Scientist: The target is a HigA family addiction module antidote protein: MVMFKPPHPGSLIAEYLEDNDISMRSLAKQLGVSAASLSKVSGGKASVSPEMALRLEAGLGISARLWLSMQAACDLHKARENTDVSGVPLHPGLVTSQGSDGTA

The starting design is a 78-residue minibinder: SYEEIKEEIRKILEELGKIPKPKDSEKVKAILKIKEVLKEKNASLETLKRLLEYFKENYSEDAYSLVLMAVEDYLAEQ

The two are predicted to dock like this:
């Protein structure tokens, strides 16, 4: 089985805490957020918001863009498991506008 | 050059592949190393397109996604 789960921002935070022997409360204080808020993000109960991503960038040195990219990749991976798009055709206007060799 | 960047990224992915079940932090370290290679070599848009095509065709979906995230992060900084 090839791993096809993107790295999850919450598990990255949890690994950081464990690897450095840092409490959730201590990291939350450093980031200027509540421990409850950070705990929800670390546990996957809340998404990384742009503001949280900027705080994580400042505090952990990983870019805000990468935090948001990880969150988006995980959200899409989960959504693909639960969303059936087989019945969704390309909009008819877009198909017509894509024909360039005389069908437009 | 494209060939130099491609080879450096291959080395990074091979090192990650030596870890049987890598932690997410180890995957992120690989992403950051790949981004640093792109920055050091000042990868052009043309080079990025070729790299993405190569890794999508020749590597697992997992490895490709790490390269893609590194490219996305690199471009956001330009």
């Amino acid at each position: 089985m090839v791993m096809f789960k993107p790295p999850h921002p919450g598990s990255l935070i949890a690994e950081y805490l464990e690897d450095n022997d840092i409490s959730m409360r201590s990291l939350a204080k450093q980031l200027g957020v509540s421990a409850a808020s950070l705990s929800k993000v670390s546990g996957g109960k809340a998404s990384v918001s742009p503001e949280m991503a900027l705080r994580l960038e400042a505090g952990l040195g990983i870019s805000a863009r990468l935090w948001l990219s990880m969150q988006a990749a995980c959200d899409l991976h989960k959504a693909r498991e639960n969303t059936d798009v087989s019945g969704v055709p390309l909009h008819p206007g877009l198909v017509t506008s894509q024909g360039s060799d005389g069908t437009a | 050059s494209y060939e130099e960047i491609k080879e450096e990224i291959r080395k990074i992915l091979e090192e990650l592949g030596k870890i049987p079940k890598p932690k997410d932090s180890e995957k992120v370290k690989a992403i950051l190393k790949i981004k640093e290679v792109l920055k050091e070599k000042n990868a052009s848009l043309e080079t990025l397109k070729r790299l993405l095509e190569y890794f999508k065709e020749n590597y697992s979906e997992d490895a490709y996604s790490l390269v893609l995230m590194a490219v996305e992060d690199y471009l956001a900084e330009q």

Where do they meet?

Colleague: The binder's helix 2 and the preceding loop face target Pro7, Leu12 and the acidic Glu15 and Asp19. Its helix 4 reaches target Phe4 and the stretch from Ser63 to Ser69. All structures and binding changes here are computed, not measured. Each trial alters the best design so far, and only improvements carry forward.

Scientist: Say we engineer Lys23 to Ile and Asp73 to Thr into the binder. Predicted gain, loss, or no real change?

Colleague: Loss. Lys23 pairs with target Asp19, and Asp73 hydrogen-bonds to target Ser63. Removing either charge could hurt, but the variant cannot be placed reliably.

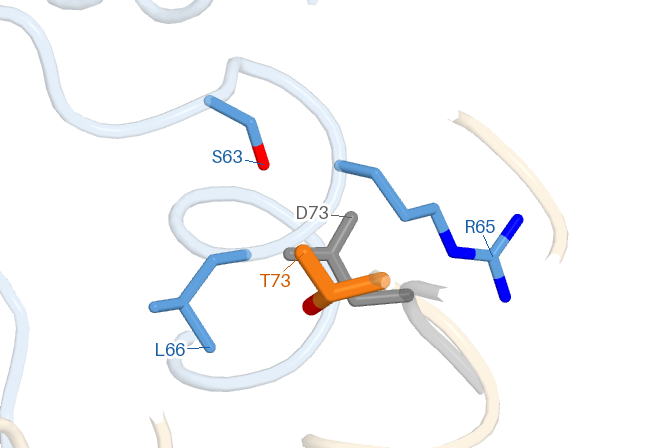
Asp73 to Thr, old side chain gray and new orange, with target Ser63, Arg65 and Leu66 in blue. Each close-up shows one of several predicted models, with close polar atoms joined by dashes; the text goes by what most predictions agree on, which may be fewer bonds.

Scientist: Do Val28 to Gly and Glu72 to Asp strengthen predicted binding?

Colleague: No, it weakens sharply, leaving the pose uncertain. Glycine removes the side chain resting on target Pro7 and Leu12, while aspartate shortens the one bonded to target Ser69.

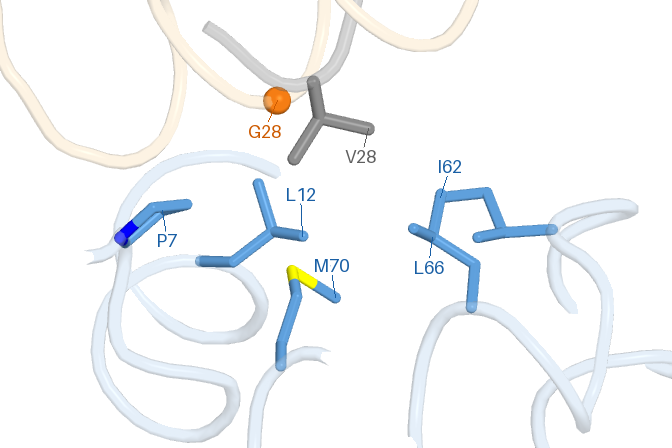
Val28 to Gly, with target Pro7 and Leu12.

Scientist: What is expected from Ile19 to Glu, Asp24 to Asn and Asp62 to Glu?

Colleague: Probably diminished binding. Asp24 hydrogen-bonds to target His8, Ser11 and Glu15, Asp62 meets target Phe4, and Ile19 has no regular partner. Without a dependable new structure, the cause is unclear.

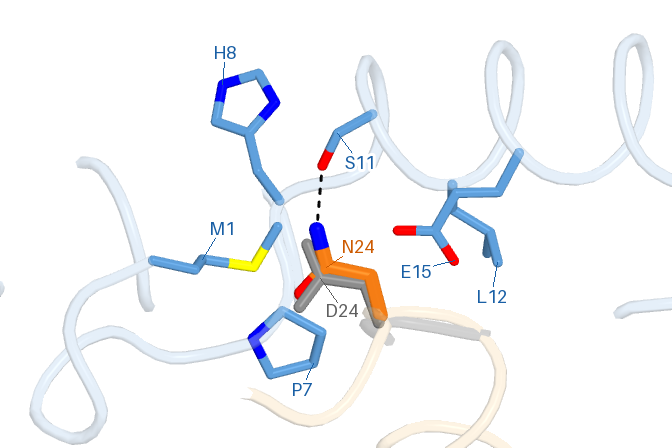
Asp24 to Asn, with target His8, Ser11 and Glu15.

Scientist: Say we pair Ile19 to Lys with Asp62 to Glu. What is predicted?

Colleague: No real change. Position 19 stays unengaged. Glu62 gives up a hydrogen bond to target Phe4's backbone but lies against Phe4 and neighboring Lys5.

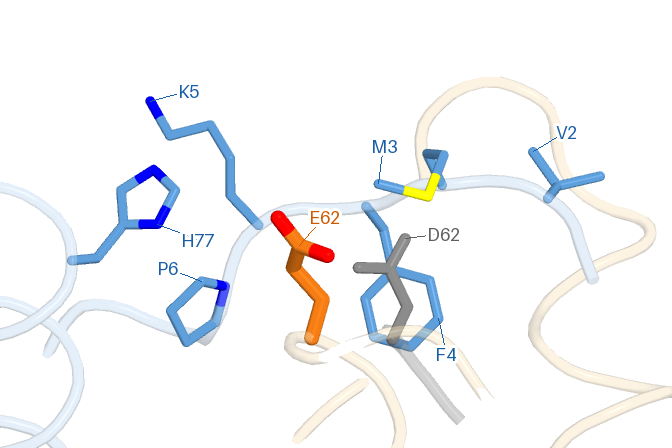
Asp62 to Glu, with target Phe4 and Lys5.

Scientist: Does Asp62 to Glu alone strengthen binding?

Colleague: No, predicted binding is about level. Contact with target Phe4 survives without the hydrogen bond, so that bond seems dispensable.

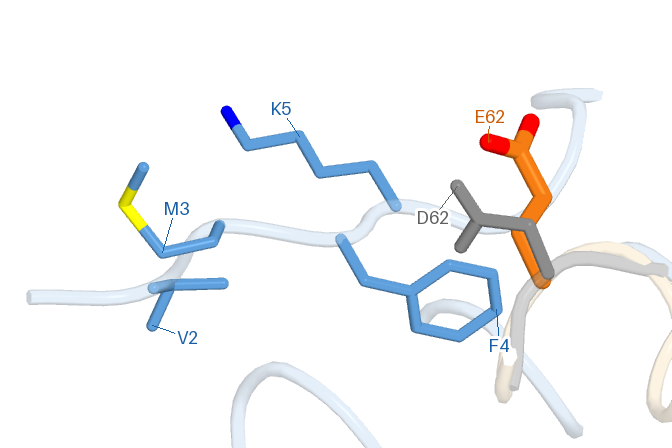
Asp62 to Glu, with target Met3 and Phe4.

Scientist: What should we expect from Val28 to Asp and Glu72 to Asp?

Colleague: Probably much weaker binding. No reliable pose emerges, but burying a charge against nonpolar target Pro7 and Leu12 would be costly. The shorter acid facing target Ser69 could also contribute.

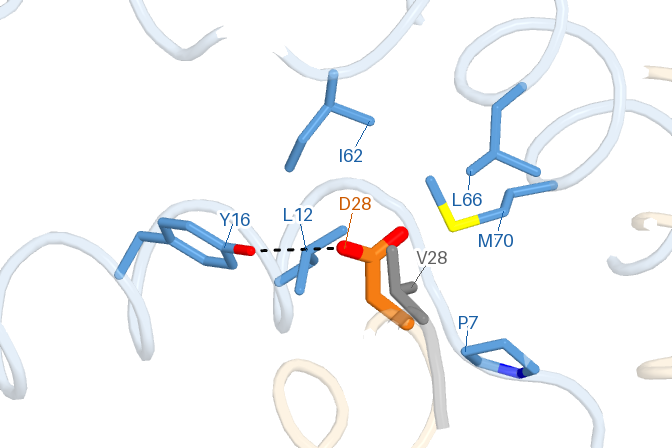
Val28 to Asp, with target Pro7 and Leu12.

Scientist: Suppose we make Lys27 to Ala and Asp62 to Glu. Gain, loss, or neither?

Colleague: Neither is predicted. Alanine still touches target Pro7, and Glu62 target Phe4, suggesting lysine's length is unnecessary here. Binder Asp24 gains contact with target Ser11, while binder Lys23 loses its salt bridge.

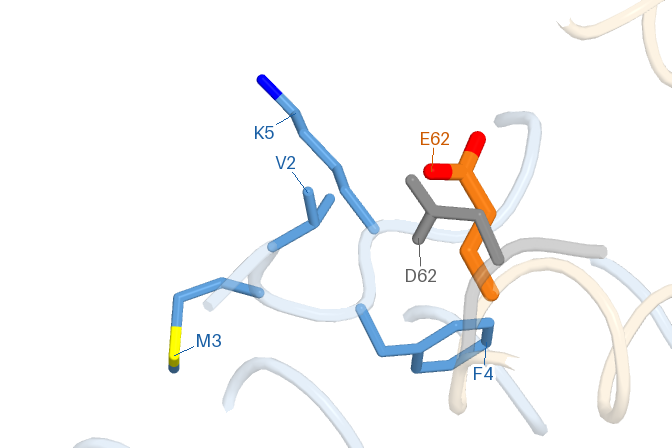
Asp62 to Glu, with target Phe4 and Lys5.

Scientist: Do Lys23 to Arg, Asp24 to Ser and Asn58 to Ser bring stronger binding?

Colleague: Yes, predicted binding improves, and all three carry forward. Arg23 forms salt bridges with target Glu15 as well as Asp19. Ser24 keeps the hydrogen bond to target His8's backbone and removes a negative charge beside Glu15. Better charge matching is plausible, though no substitution is isolated. Position 58 makes no lasting contact.

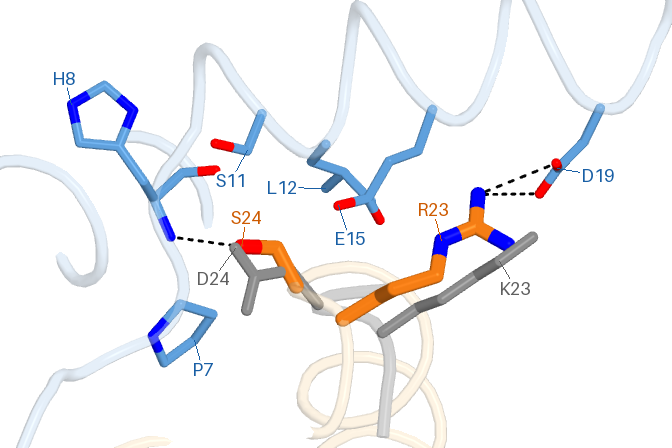
Asp24 to Ser and Lys23 to Arg, with target His8, Glu15 and Asp19.

Scientist: What is the expected outcome of Val28 to Asn, Ile31 to Leu and Asp62 to Tyr?

Colleague: Probably a large loss. Val28 sits against target Pro7, Leu12 and Met70, Ile31 against target Leu66, and Asp62 against target Phe4. Added polarity or altered shape may spoil this packing, but the new arrangement is uncertain.

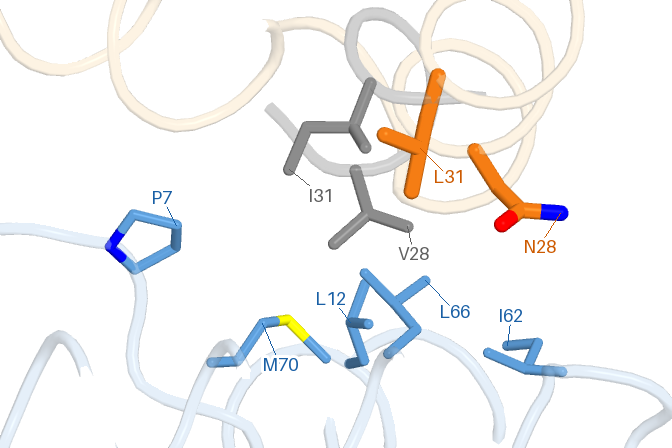
Val28 to Asn and Ile31 to Leu, with target Pro7, Leu12 and Leu66.

Scientist: Say we introduce Glu72 to Asp alone. Which way does the prediction go?

Colleague: A gain, which is kept. The shorter acid retains its hydrogen bond to target Ser69 and adds a salt bridge with target Arg65. This suggests that replacing Val28 drove the earlier losses involving Asp72.

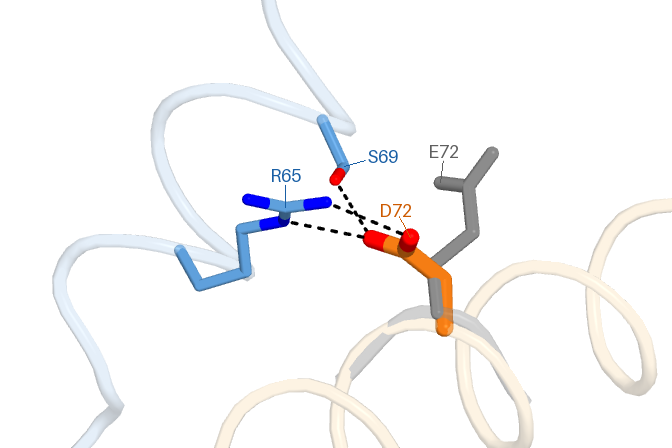
Glu72 to Asp, with target Arg65 and Ser69.

Scientist: Do Leu45 to Glu and Ala63 to Thr beat the best design so far?

Colleague: Yes, computed binding strengthens, and both stay. Thr63 in helix 4 reaches target Phe4, where alanine had no consistent contact. That may explain it, although Glu45, off the interface in helix 3, could contribute.

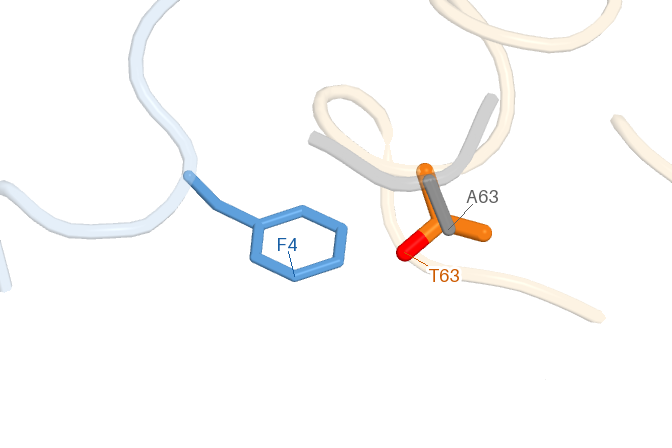
Ala63 to Thr, with target Phe4.

Scientist: What is expected of Ser60 to Gly?

Colleague: Probably unchanged binding. Neither residue at this loop position engages the target consistently, though binder Asp62 gains a hydrogen bond to target His77.

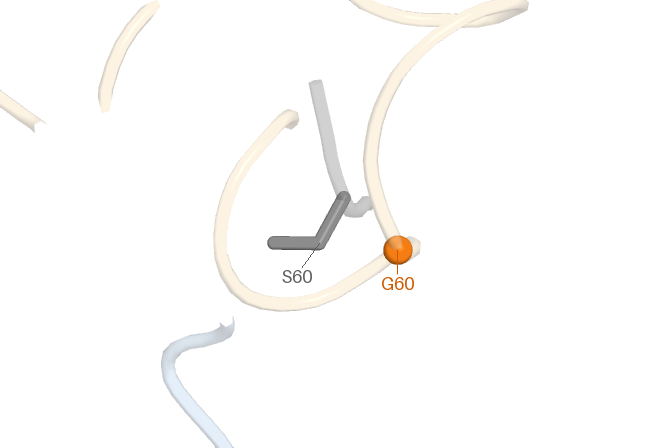
Ser60 to Gly, with no target residue close enough to draw.

Scientist: Say we make Arg23 to Asn, Ser24 to Asn and Asp73 to Asn. Gain, loss, or no real change?

Colleague: A large predicted loss. Neutral Asn23 forfeits the salt bridges to target Glu15 and Asp19, and binder Ile31 leaves target Leu66. Asn24 and Asn73 pick up contacts, but apparently these cannot compensate.

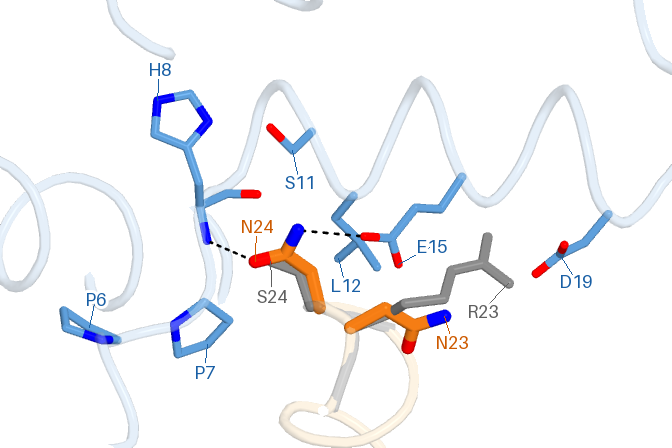
Ser24 to Asn and Arg23 to Asn, with target His8, Glu15 and Asp19.

Scientist: Does Tyr2 to Phe bring stronger binding?

Colleague: No, modelled binding is about the same. This helix 1 position is outside the interface either way, so its hydroxyl presumably matters little.

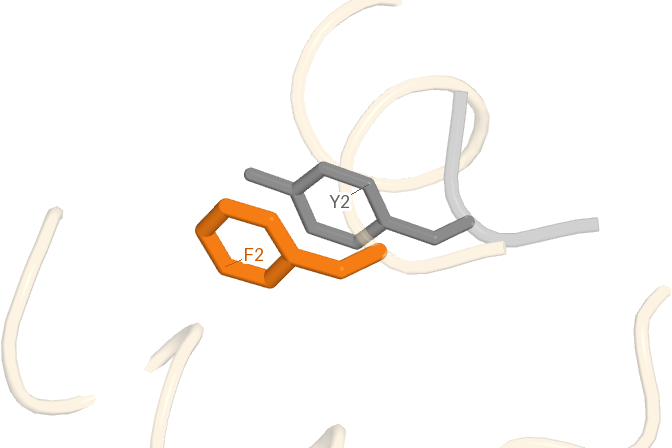
Tyr2 to Phe, with no target residue close enough to draw.

Scientist: What is the expectation for Lys21 to Arg, Ile31 to Tyr and Asp73 to Leu?

Colleague: Probably greatly diminished binding. Leu73 touches target Arg65, but its side chain cannot hydrogen-bond to target Ser63. Tyr31 still meets target Leu66, and position 21 remains unengaged. The lost bond or tyrosine's bulk could be responsible.

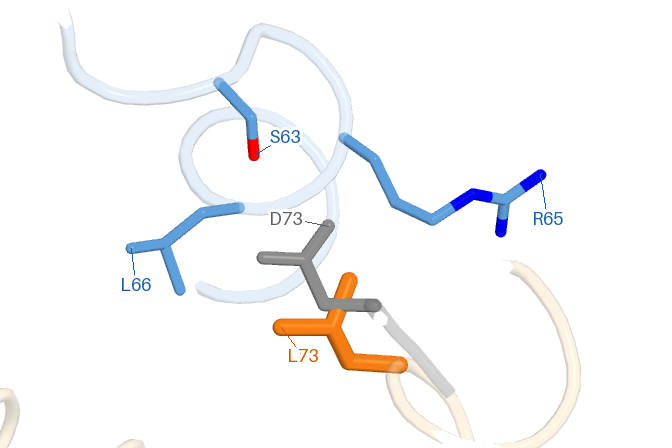
Asp73 to Leu, with target Ser63, Arg65 and Leu66.

Scientist: Suppose we combine Ser60 to Gly with Asp73 to Glu. What is predicted?

Colleague: A gain, and both are kept. The longer Glu73 still bonds to target Ser63 and also reaches target Leu66, touching it and hydrogen-bonding to its backbone. Gly60 grazes target Met3, and binder Asp62 shifts from target Phe4 to Pro6 and His77. Since Gly60 alone is neutral, Glu73 or the pairing likely accounts for the gain.

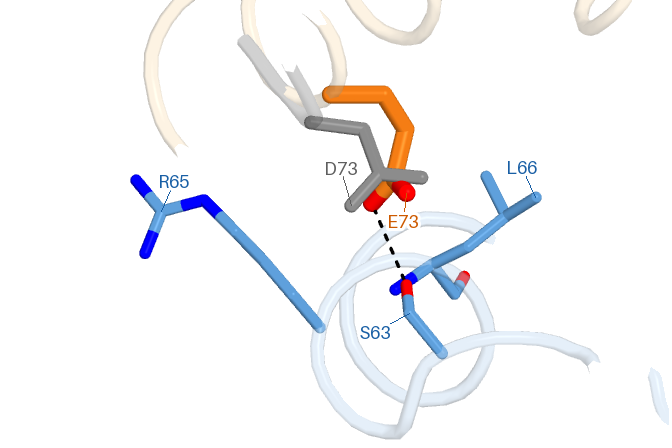
Asp73 to Glu, with target Ser63, Arg65 and Leu66.

Scientist: Does Val28 to Asn alone strengthen binding?

Colleague: No, predicted binding falls steeply. Asparagine touches target Leu12 and Met70 but loses Pro7. Binder Ile31 also leaves that proline, and binder Thr63 and Leu66 lose interactions with target Phe4. A polar amide seems to suit this hydrophobic patch poorly, unsettling other parts of the interface.

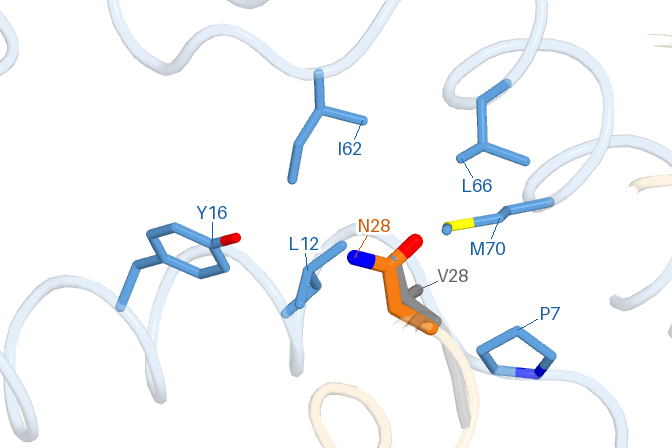
Val28 to Asn, with target Pro7, Leu12 and Met70.

Scientist: Which design is best overall?

Colleague: This one, predicted to bind far better than the start: SYEEIKEEIRKILEELGKIPKPRSSEKVKAILKIKEVLKEKNASEETLKRLLEYFKESYGEDTYSLVLMAVDEYLAEQ

It carries Arg23, Ser24, Glu45, Ser58, Gly60, Thr63, Asp72 and Glu73, and its interface is modelled with confidence.

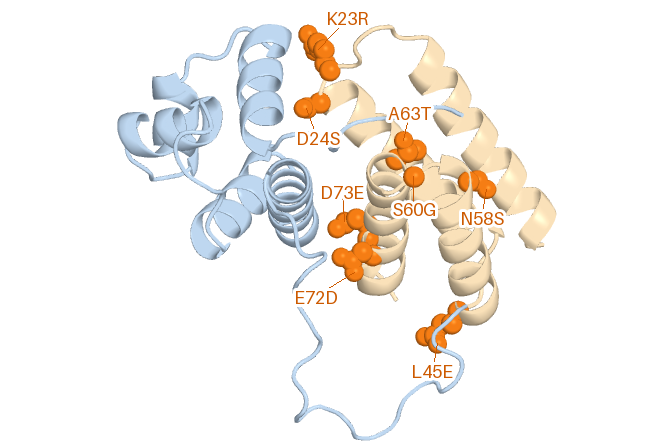
The final complex, target pale blue and binder pale orange, with side chains that differ from the start as orange spheres.

Scientist: So what does this target want from a binder?

Colleague: Most clearly, the predictions favor a compact hydrophobic side chain, valine, at binder position 28, against target Pro7 and Leu12. They also favor acids of suitable length on helix 4: aspartate at 72 facing target Arg65, and probably glutamate at 73 reaching target Ser63 and Leu66.

Combined substitutions support arginine at 23 for target Glu15 and Asp19, a small neutral serine at 24, and threonine at 63, which in the final model lies against target Phe4 and hydrogen-bonds to the target backbone at Val2 and Phe4.

The predictions argue against glycine, charge or a polar amide at 28. They also caution against removing the positive charge at 23 or the acid at 73, though those losses always involve other substitutions.